# Reading an Antibody Interface on 7,8-Dihydroneopterin Aldolase

The target is 7,8-dihydroneopterin aldolase.

Target sequence: MTANDAIHVRGLRLWAHVGVLEQERRDGQWFSLDISLWTDLSSAAAADDLAGSMDYSLAIRSLQALAREIRCLTIEHFSDRVLDRLEQLYGAVPMRLTLSKCAAPVPGFDGVVAVERARHGAP

Starting binder, an antibody Fv: VH: QVQLVQSGAEVKKTGSSVKVSCKASGYGSSVYYIHWVRQAPGQALEWMGHFRAHRNEAKYNDKFKGRVTLTVDRSMSTAYMELSSLRSEDTAMYYCKTWQVKGDYWGQGTMVTVSS VL: DIVMTQSPDSLAVSLGERATINCKSSQSLFNSDVGLEALTWYQQKPGQPPKLLIYWASSRASGVPDRFSGSGSGTDFTLTISSLQAEDVAVYYCQNGYSSPYTFGQGTKVEIK

A model of the two together, with the target as the first chain:
């Protein structure tokens, strides 16, 4: 078994009322979330058994609920709440996320604003 | 894999303090979220508290009423539990532990014997 | 504080037979934020630290044999060993994971009959 095994959730779209501008908090906007959780996958792979793996659907549903409820100024704070929820669900597993504003309201800017966060010794 | 190695056994007098260390090593090791649990001889497990390092936050079982202090030294990958005003009923095996969804990691335990 | 009560206190079971341990909490352990029951089961053999068996009421930890299963909801939970093996002789504890203090049950000693 290798310590580099991971489960990835890519492209989780979340509608949330988060941003420094009042319009962002009032109207909401789309965010995209990429998550990585490092865990030993060898038991699940050998046994073809969900019990030996991590149920990532819990993260998806719980984070969708979090996004509907959260109200805050910064994507840093939002990302911290995401990490807290993942820790609640899965414990102190190594984890990394990237949380992106899909359409930041900055005139003349058509790129992406994102934060990358890690906990528990993620690579 | 993660290992939690605790400091050695202690013999203490009533009224003194003890400080138990818990050093994490190995890939994915973390002192970011450490629980402390004790077990008196022949008795059930008892949760003492936890420390969440990224929040710099400790939470305690009120049963101990301010006698427990939990800290973490990230640079040394070490968590500490200090229990003050020791009583004979504090004689117990003290464990540190993390929790991860696929399994948890426990220290080997530190026996603390309190005599009058 | 949530009180966790296990039954029986001790249990003698023949090899290959089913062992059933019950755990009752003084209040619901259902965590509505995550939609799961915050109950954990541990196995402890003499001279060893506890070992995680089951988390979120029914999920087996890594390396735990299929003969171990957890079930229940609300305030009533069960750990089942479907076919007891010699190495399963231990004390089993349930733990409240819903709110601090994260209290344990008093333990159930399982022995070979």
């Amino acid at each position: 078994m290798t310590a580099n095994d991971a489960i990835h959730v890519r492209g989780l779209r979340l509608w949330a009322h988060v941003g420094v501008l009042e319009q962002e908090r009032r109207d909401g906007q789309w965010f995209s979330l990429d998550i990585s959780l490092w865990t030993d996958l060898s038991s699940a792979a050998a046994a073809d058994d969900l019990a030996g793996s991590m149920d990532y659907s819990l993260a998806i549903r719980s984070l969708q609920a979090l996004a509907r409820e959260i109200r805050c100024l910064t994507i840093e704070h939002f990302s911290d709440r995401v990490l807290d929820r993942l820790e609640q669900l899965y414990g102190a597993v190594p984890m990394r996320l990237t949380l992106s504003k899909c359409a930041a309201p900055v005139p003349g800017f058509d790129g992406v604003v994102a934060v990358e966060r890690a906990r528990h010794g993620a690579p | 894999q993660v290992q939690l190695v605790q400091s050695g056994a202690e013999v203490k007098k009533t009224g003194s303090s003890v400080k138990v260390s818990c050093k994490a090593s190995g890939y994915g090791s973390s002192v970011y979220y450490i629980h402390w649990v004790r077990q008196a001889p022949g008795q059930a497990l008892e949760w003492m508290g936890h420390f969440r390092a990224h929040r710099n936050e400790a939470k305690y079982n009120d049963k101990f009423k301010g006698r427990v202090t939990l800290t973490v030294d990230r640079s040394m990958s070490t968590a500490y539990m200090e229990l003050s005003s020791l009583r004979s009923e504090d004689t117990a095996m003290y464990y540190c532990k993390t929790w991860q969804v696929k399994g948890d990691y426990w220290g080997q335990g530190t026996m603390v014997t309190v005599s009058s | 504080d949530i009180v966790m009560t296990q039954s029986p206190d001790s249990l003698a079971v023949s090899l290959g037979e089913r062992a059933t341990i019950n755990c009752k909490s003084s209040q619901s352990l259902f965590n509505s934020d995550v939609g799961l029951e915050a109950l954990t089961w541990y196995q402890q053999k003499p001279g060893q630290p506890p070992k995680l068996l089951i988390y979120w009421a029914s999920s087996r930890a890594s390396g735990v044999p299929d003969r171990f299963s957890g079930s229940g909801s609300g305030t009533d939970f069960t750990l089942t060993i479907s076919s007891l093996q010699a190495e399963d002789v231990a004390v089993y504890y349930c733990q409240n994971g819903y709110s601090s203090p994260y209290t344990f049950g008093q333990g159930t000693k399982v022995e070979i009959k």

Every structure and every binding outcome below is computed, not measured. H: and L: mark the binder's heavy and light chains, each numbered sequentially as shown; residues without a prefix belong to the target.

## CDR-H1 and CDR-H3

Q: Two CDR-H1 residues change together: H:Gly28→Arg and H:Tyr32→Asp. The glycine only grazes Pro94 and His120, while the tyrosine lies against His120. What happens?

A: The variant is a better predicted binder, and both changes enter the working design. H:Arg28 now rests against Pro123, and H:Asp32 keeps only a light touch on His120. A likely reason is reach, since arginine has a long side chain where glycine has none. The two changes are not tested apart, so neither earns the credit alone.

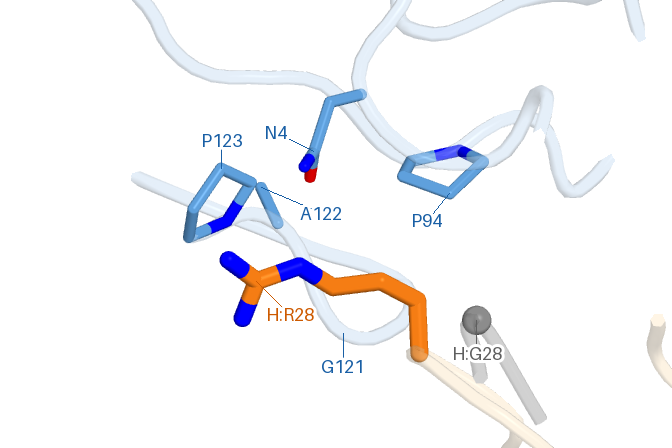
H:Gly28→Arg near Asn4, Pro94, Gly121, Ala122 and Pro123, with the old side chain gray, the new one orange and the target's residues blue. Only one of the repeated predictions is pictured each time, with dashes for its possible hydrogen bonds; the text follows the consensus of the predictions, so the two can differ.

Q: In CDR-H3, H:Val101 shares a backbone-to-backbone hydrogen bond with Tyr90 and sits against that residue. What does H:Val101→Tyr do?

A: It brings a predicted gain and is carried forward. The backbone bond and the contact with Tyr90 both remain, now with a larger aromatic side chain, which probably covers more of the surface. Elsewhere, H:Asp32 settles against His120 and L:Asp33 against Arg85. H:Lys102 loses its contact with Thr39 and its side-chain hydrogen bond to the backbone of Gly52, so the gain comes despite some losses.

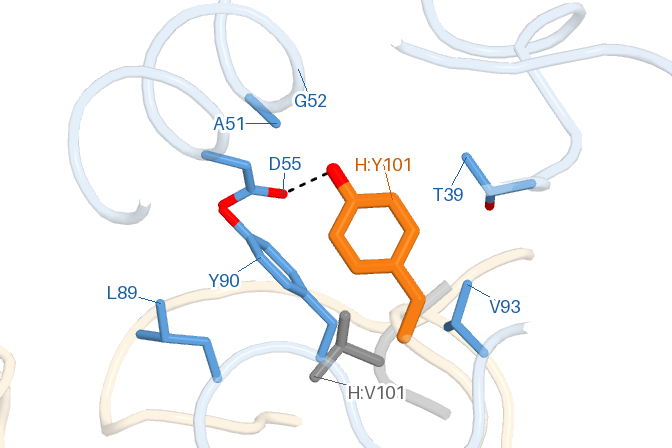
H:Val101→Tyr with Thr39, Ala51, Gly52, Asp55, Leu89, Tyr90 and Val93.

Q: Now four changes at once: H:Tyr27→Phe, H:Asp32→Glu, H:His54→Leu and H:Thr98→Pro. H:Tyr27 touches Ala3 and hydrogen-bonds to Asn4. H:Asp32 lies against His120, and its side chain bonds to that residue's backbone. H:His54 hydrogen-bonds to Arg119 and rests on it; H:Thr98 just brushes Ala92. Can the interface absorb all this?

A: Predicted affinity decreases by a large margin, and the working design stays as it was. The model offers no trustworthy placement for this variant, so there are no new contacts to read. One plausible contributor is H:Leu54, whose side chain cannot hydrogen-bond to Arg119 as histidine does. With four changes together, the blame cannot be assigned.

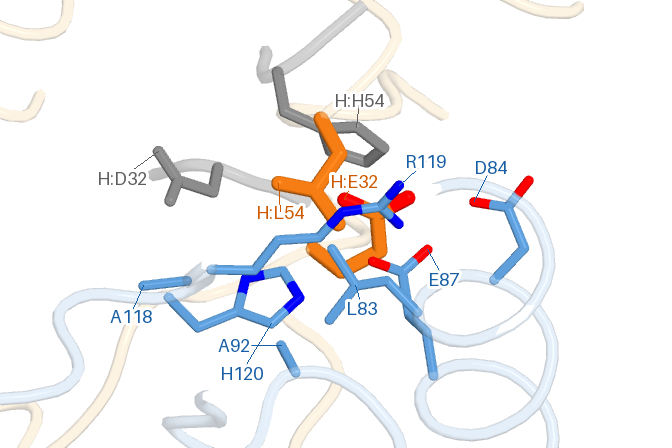
H:His54→Leu and H:Asp32→Glu laid onto the earlier design's pose, with Leu83, Asp84, Glu87, Ala92, Ala118, Arg119 and His120.

## CDR-L1, CDR-H2 and their neighbors

Q: L:Asp33, in CDR-L1, lies against Arg85 and hydrogen-bonds to it through its own backbone, but it also sits near the like-charged Glu69. Does L:Asp33→Leu help by removing that clash?

A: No, this is a poorer predicted binder, and the change is dropped. The backbone bond to Arg85 survives, but the side-chain contact is gone, and L:Trp56 loses its contact with Gln88. Leucine lacks the negative charge that suits Arg85, which probably matters more than relief from Glu69.

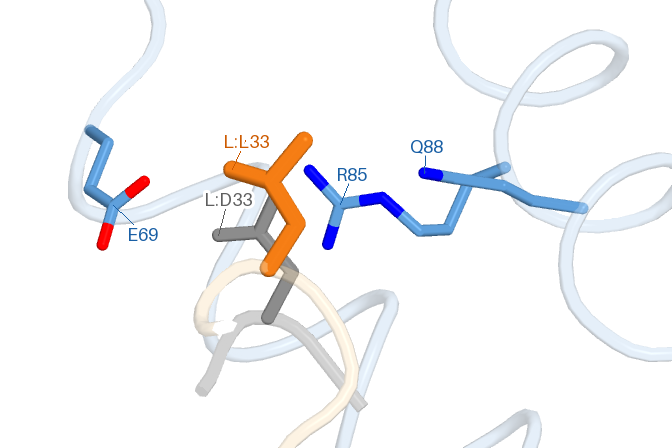
L:Asp33→Leu with Glu69, Arg85 and Gln88.

Q: H:Tyr27→Thr and H:Arg55→Lys come as a pair. H:Tyr27 touches Ala3 and hydrogen-bonds to Asn4. H:Arg55, in CDR-H2, forms salt bridges with Asp80 and Asp84 but is near the like-charged Arg81 and Arg119. What follows?

A: The variant ranks higher, and both changes are kept. H:Thr27 still meets Ala3 but gives up the bond to Asn4. H:Lys55 holds both salt bridges and is no longer close to Arg81, though Arg119 remains near. H:His54 also gains a hydrogen bond to Glu87. Keeping a positive charge opposite the two aspartates fits the result, though the pair leaves each change's share unknown.

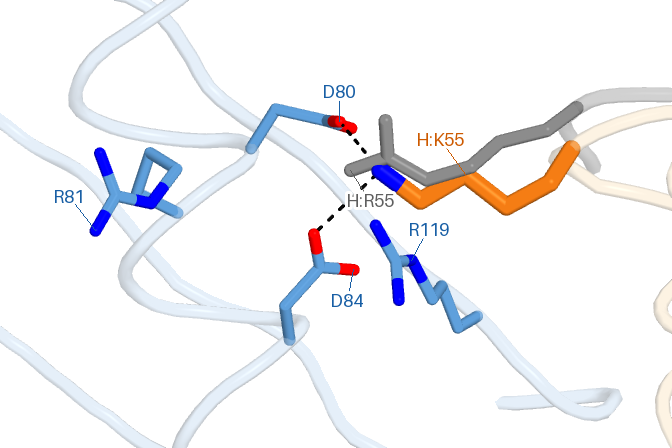
H:Arg55→Lys with Asp80, Arg81, Asp84 and Arg119.

Q: Four more changes: H:Lys102→Tyr, L:Asp33→Tyr, L:Val34→Ile and L:Leu36→His. H:Lys102 has slight contact with Ala51, Gly52 and Asp55. L:Asp33 has the Arg85 contacts already described, L:Val34 sits on Gln88 and Leu89, and L:Leu36 on Leu58. Better or worse?

A: Much worse, by prediction, and nothing is carried forward. No reliable placement emerges, so the new contacts are unknown. L:Tyr33, like leucine there, removes the negative charge facing Arg85, which may contribute. The other three changes could matter as much.

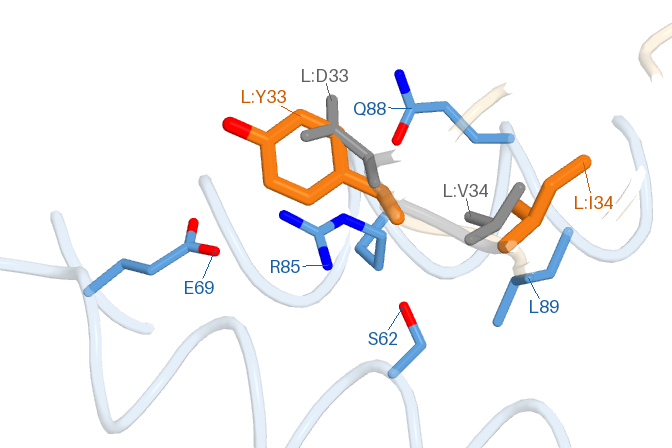
L:Asp33→Tyr and L:Val34→Ile with Ser62, Glu69, Arg85, Gln88 and Leu89.

Q: What if H:Ser30→Arg, H:Asp32→Ile, H:His54→Arg and L:Asn31→Ile are combined? H:Ser30 touches His120, and the side chain of H:Asp32 bonds to that residue's backbone. H:His54 hydrogen-bonds to Glu87 and Arg119, while L:Asn31 barely reaches Gln88.

A: There is a large predicted loss, and the working design stands. Again the placement is too uncertain to read. An arginine at H:54 would bring positive charge toward Arg119, a possible source of repulsion, but the four changes cannot be separated.

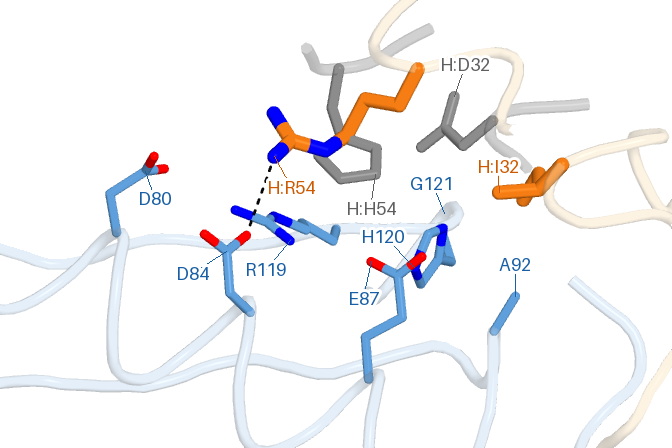
H:His54→Arg and H:Asp32→Ile with Asp80, Asp84, Glu87, Ala92, Arg119, His120 and Gly121.

Q: H:Lys55 bridges to Asp80 and Asp84, and L:Leu36 rests against Leu58. How does the pair H:Lys55→Asp and L:Leu36→Ile fare?

A: Predicted affinity decreases, and both changes are set aside. H:Asp55 holds no lasting contact with the target, and L:Ile36 only skims Leu58. H:His54 loses its bond to Glu87. L:Trp56 gains contact with Leu58 but loses its hydrogen bond to the backbone of Leu89. Reversing the charge at H:55 puts negative beside negative, a likely cost, though the isoleucine may share in it.

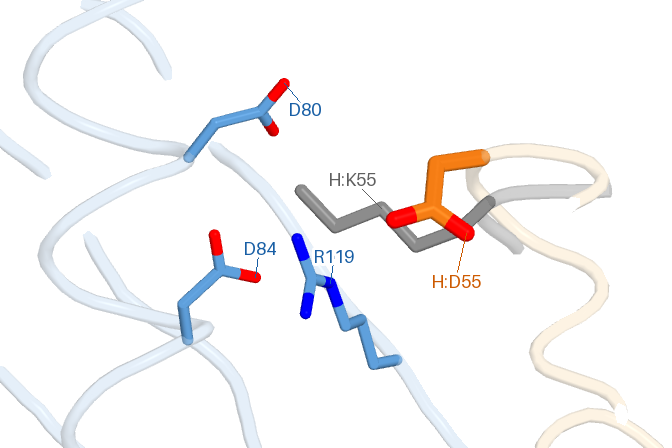
H:Lys55→Asp with Asp80, Asp84 and Arg119.

## CDR-H1 and the light-chain loops

Q: H:Tyr33 lies against Glu87, and L:Asn31 has only faint contact with Gln88. What do H:Tyr33→Leu and L:Asn31→Asp do together?

A: Almost nothing: the variant ranks level with the working design, which is left unchanged. H:Leu33 still meets Glu87, and L:Asp31 now hydrogen-bonds to Gln88. H:His54 gains contact with His120, while L:Val34 loses Gln88. These small gains and losses may simply offset each other.

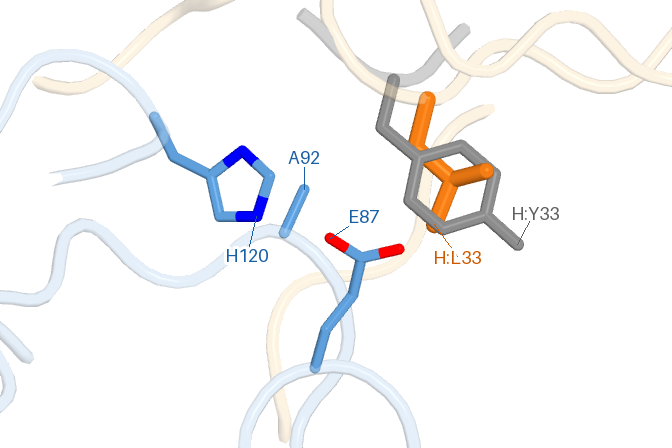
H:Tyr33→Leu with Glu87, Ala92 and His120.

Q: L:Ala57, in CDR-L2, has no lasting contact with the target. Does L:Ala57→Gly matter?

A: There is no real shift in predicted affinity, and the change is not adopted. Glycine makes no lasting contact either, which fits the flat result. L:Asp33 does gain a backbone hydrogen bond to Ser62 and a salt bridge with Arg85; the contacts do not explain why these bring no benefit.

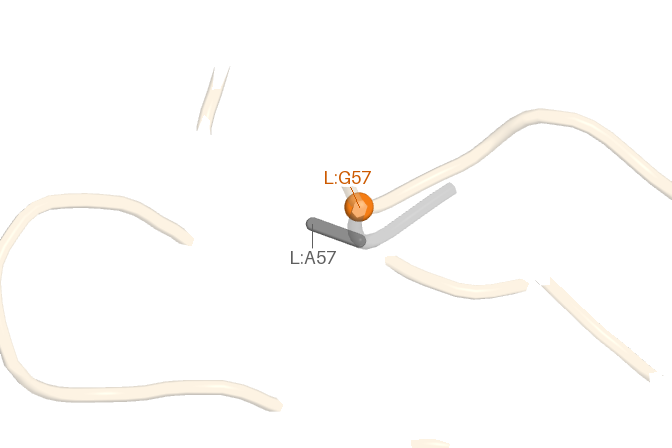
L:Ala57→Gly, with no target residue close enough to be drawn.

Q: Suppose H:Asp32→Tyr and H:Tyr33→Glu arrive together. H:Asp32 lies against His120 and bonds to its backbone; H:Tyr33 rests on Glu87.

A: The variant ranks lower, and the working design is kept. H:Tyr32 still covers His120 but without the hydrogen bond. H:Glu33 sits near Glu87, where like charges probably repel. H:Arg28 also loses contact with Trp38, and H:Ser30 with His120. The pair does not show which change costs more.

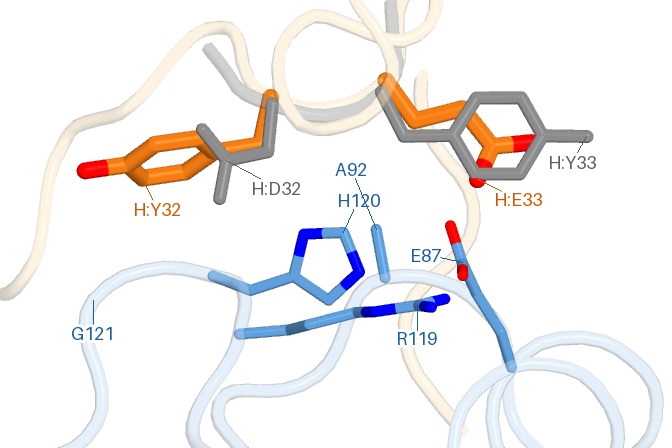
H:Asp32→Tyr and H:Tyr33→Glu with Glu87, Ala92, Arg119, His120 and Gly121.

## CDR-H3 and CDR-H1 together

Q: H:Trp99 covers Leu89, Tyr90 and Gly91 and shares a backbone-to-backbone bond with Ala92. H:Tyr101 touches Thr39, Asp55 and Tyr90, hydrogen-bonds to Asp55, and keeps its backbone bond to Tyr90. H:Tyr33 rests on Glu87 and L:Leu36 on Leu58. What becomes of H:Tyr33→Arg, H:Trp99→Leu, H:Tyr101→Phe and L:Leu36→Ile?

A: This is a far poorer predicted binder, and none of it is retained. No dependable placement is available. Leucine is smaller than tryptophan and not aromatic, so lost coverage at H:99 is a reasonable suspect, but only one of four.

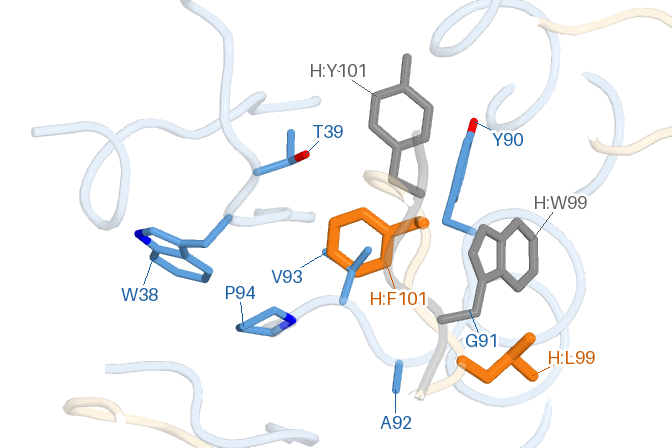
H:Tyr101→Phe and H:Trp99→Leu laid onto the earlier design's pose, with Trp38, Thr39, Tyr90, Gly91, Ala92, Val93 and Pro94.

Q: What does H:Tyr33→Leu do on its own, given that the tyrosine rests on Glu87?

A: Predicted affinity is essentially unchanged, and the tyrosine stays. H:Leu33 makes only light contact with Glu87 and Ala92, while H:His54 gains contact with His120. The position seems to tolerate an uncharged side chain of either size.

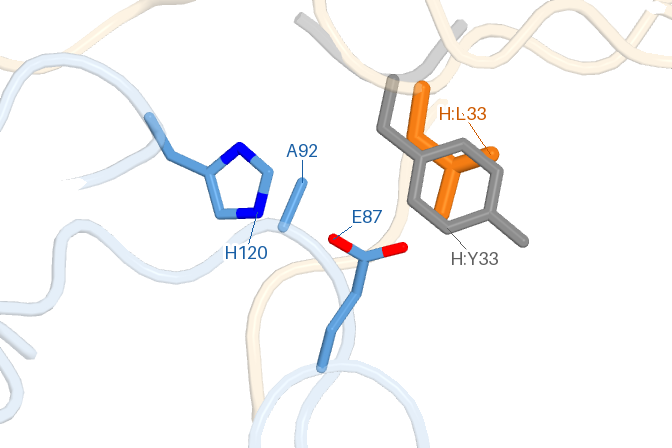
H:Tyr33→Leu alone, with Glu87, Ala92 and His120.

Q: The same H:Tyr33→Leu now comes with H:Lys102→Gly, L:Asn31→Asp and L:Gly97→Thr. H:Tyr33 rests on Glu87, H:Lys102 and L:Asn31 have only marginal contacts, and L:Gly97 has none that last. Does the company change the result?

A: Yes, there is a predicted gain, and all four changes join the working design. H:Leu33 now meets Glu87, Gly91, Ala92 and His120, and L:Asp31 hydrogen-bonds to Gln88. H:Gly102 and L:Thr97 make no lasting contact. H:Arg28 shifts: its side chain bonds to the backbone of Thr2 and touches Thr39 and Asp40, giving up Asn4 and Pro123, while H:Tyr101 loses Thr39. Since H:Leu33 is neutral alone and also with L:Asp31, the gain seems to need H:Gly102, L:Thr97 or the combination; the contacts do not say which.

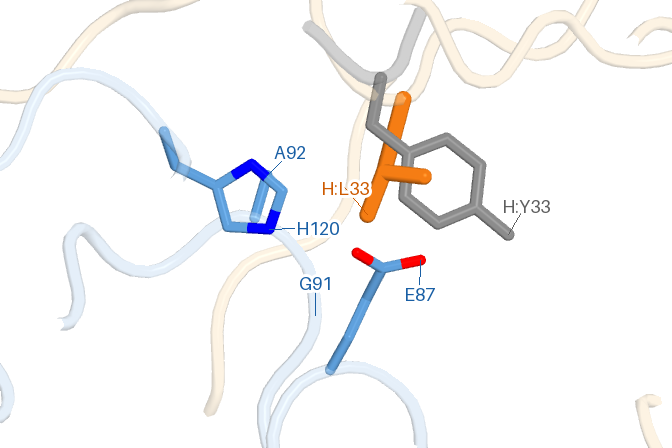
H:Tyr33→Leu, in the four-change variant, with Glu87, Gly91, Ala92 and His120.

## CDR-H2 and CDR-L1 together

Q: H:His54 hydrogen-bonds to Glu87 and Arg119 and rests on Arg119 and His120. L:Asp33 forms a salt bridge with Arg85, with backbone bonds to Ser62 and Arg85. Do H:His54→Phe and L:Asp33→Glu preserve enough?

A: Apparently not: the predicted loss is large, and the working design stays. H:Phe54 still covers Arg119 and His120 but loses both hydrogen bonds. L:Glu33 keeps the salt bridge and backbone bonds. H:Arg28 regains Pro123 but loses Trp38, Thr39 and its bond to the backbone of Thr2. The lost polar contacts at H:54 are a likely cause, though the pair is never split.

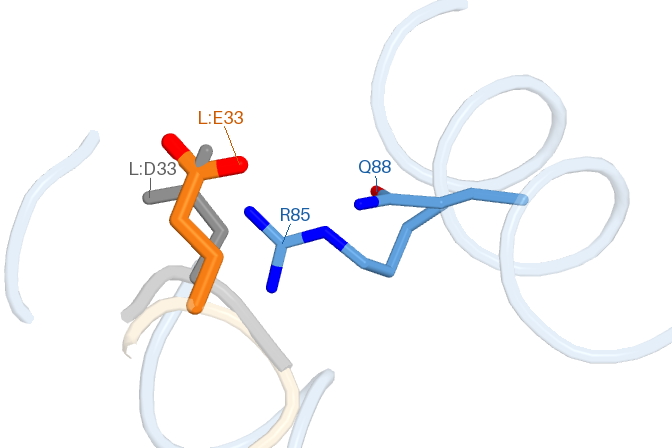
L:Asp33→Glu with Arg85 and Gln88.

## The final design

The working design at this point is the best overall, and its predicted affinity is far above that of the starting antibody.

Final sequence: VH: QVQLVQSGAEVKKTGSSVKVSCKASGTRSSVDLIHWVRQAPGQALEWMGHFRAHKNEAKYNDKFKGRVTLTVDRSMSTAYMELSSLRSEDTAMYYCKTWQYGGDYWGQGTMVTVSS VL: DIVMTQSPDSLAVSLGERATINCKSSQSLFDSDVGLEALTWYQQKPGQPPKLLIYWASSRASGVPDRFSGSGSGTDFTLTISSLQAEDVAVYYCQNTYSSPYTFGQGTKVEIK

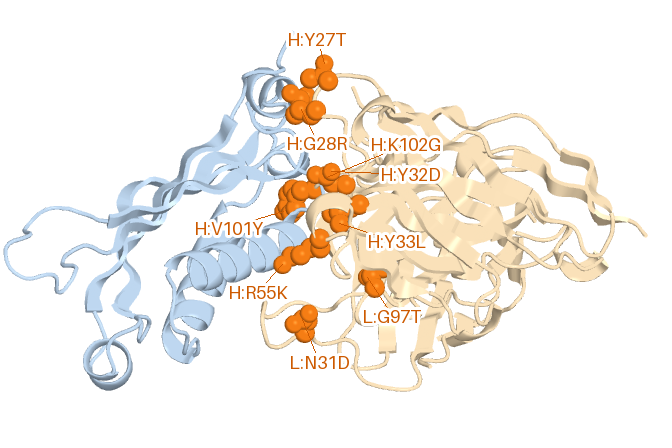
The whole final complex, with the target pale blue, the binder pale orange, and side chains that differ from the start shown as orange spheres.

## What this target wants from a binder

The predictions favor a broad aromatic surface in CDR-H3. H:Trp99 covers Leu89, Tyr90 and Gly91, and H:Tyr101 improves on valine against Tyr90. Shrinking the tryptophan looks risky, though that was seen only within a group. H:Gln100, never varied, adds a side-chain bond to the backbone of Ala92.

In CDR-H2, they favor positive charge facing the acidic patch: H:Lys55 toward Asp80 and Asp84, and the unvaried H:Arg52 toward Asp84 and Glu87. A negative charge at H:55 is best avoided. H:His54 combines hydrogen bonds with contact on Arg119 and His120; leucine, arginine and phenylalanine there all appear in losing groups.

In CDR-H1, a long, positively charged H:Arg28 and a small, acidic H:Asp32 belong to the best design. At H:33, tyrosine and leucine rank alike, while a negative charge near Glu87 looks unwise.

On the light chain, L:Asp33 suits Arg85, and its replacement by leucine is the clearest single-change loss. L:Leu36 favors a greasy contact with Leu58, and its replacements appear only in losing groups. Positions without lasting contact, such as L:57, offer little by themselves.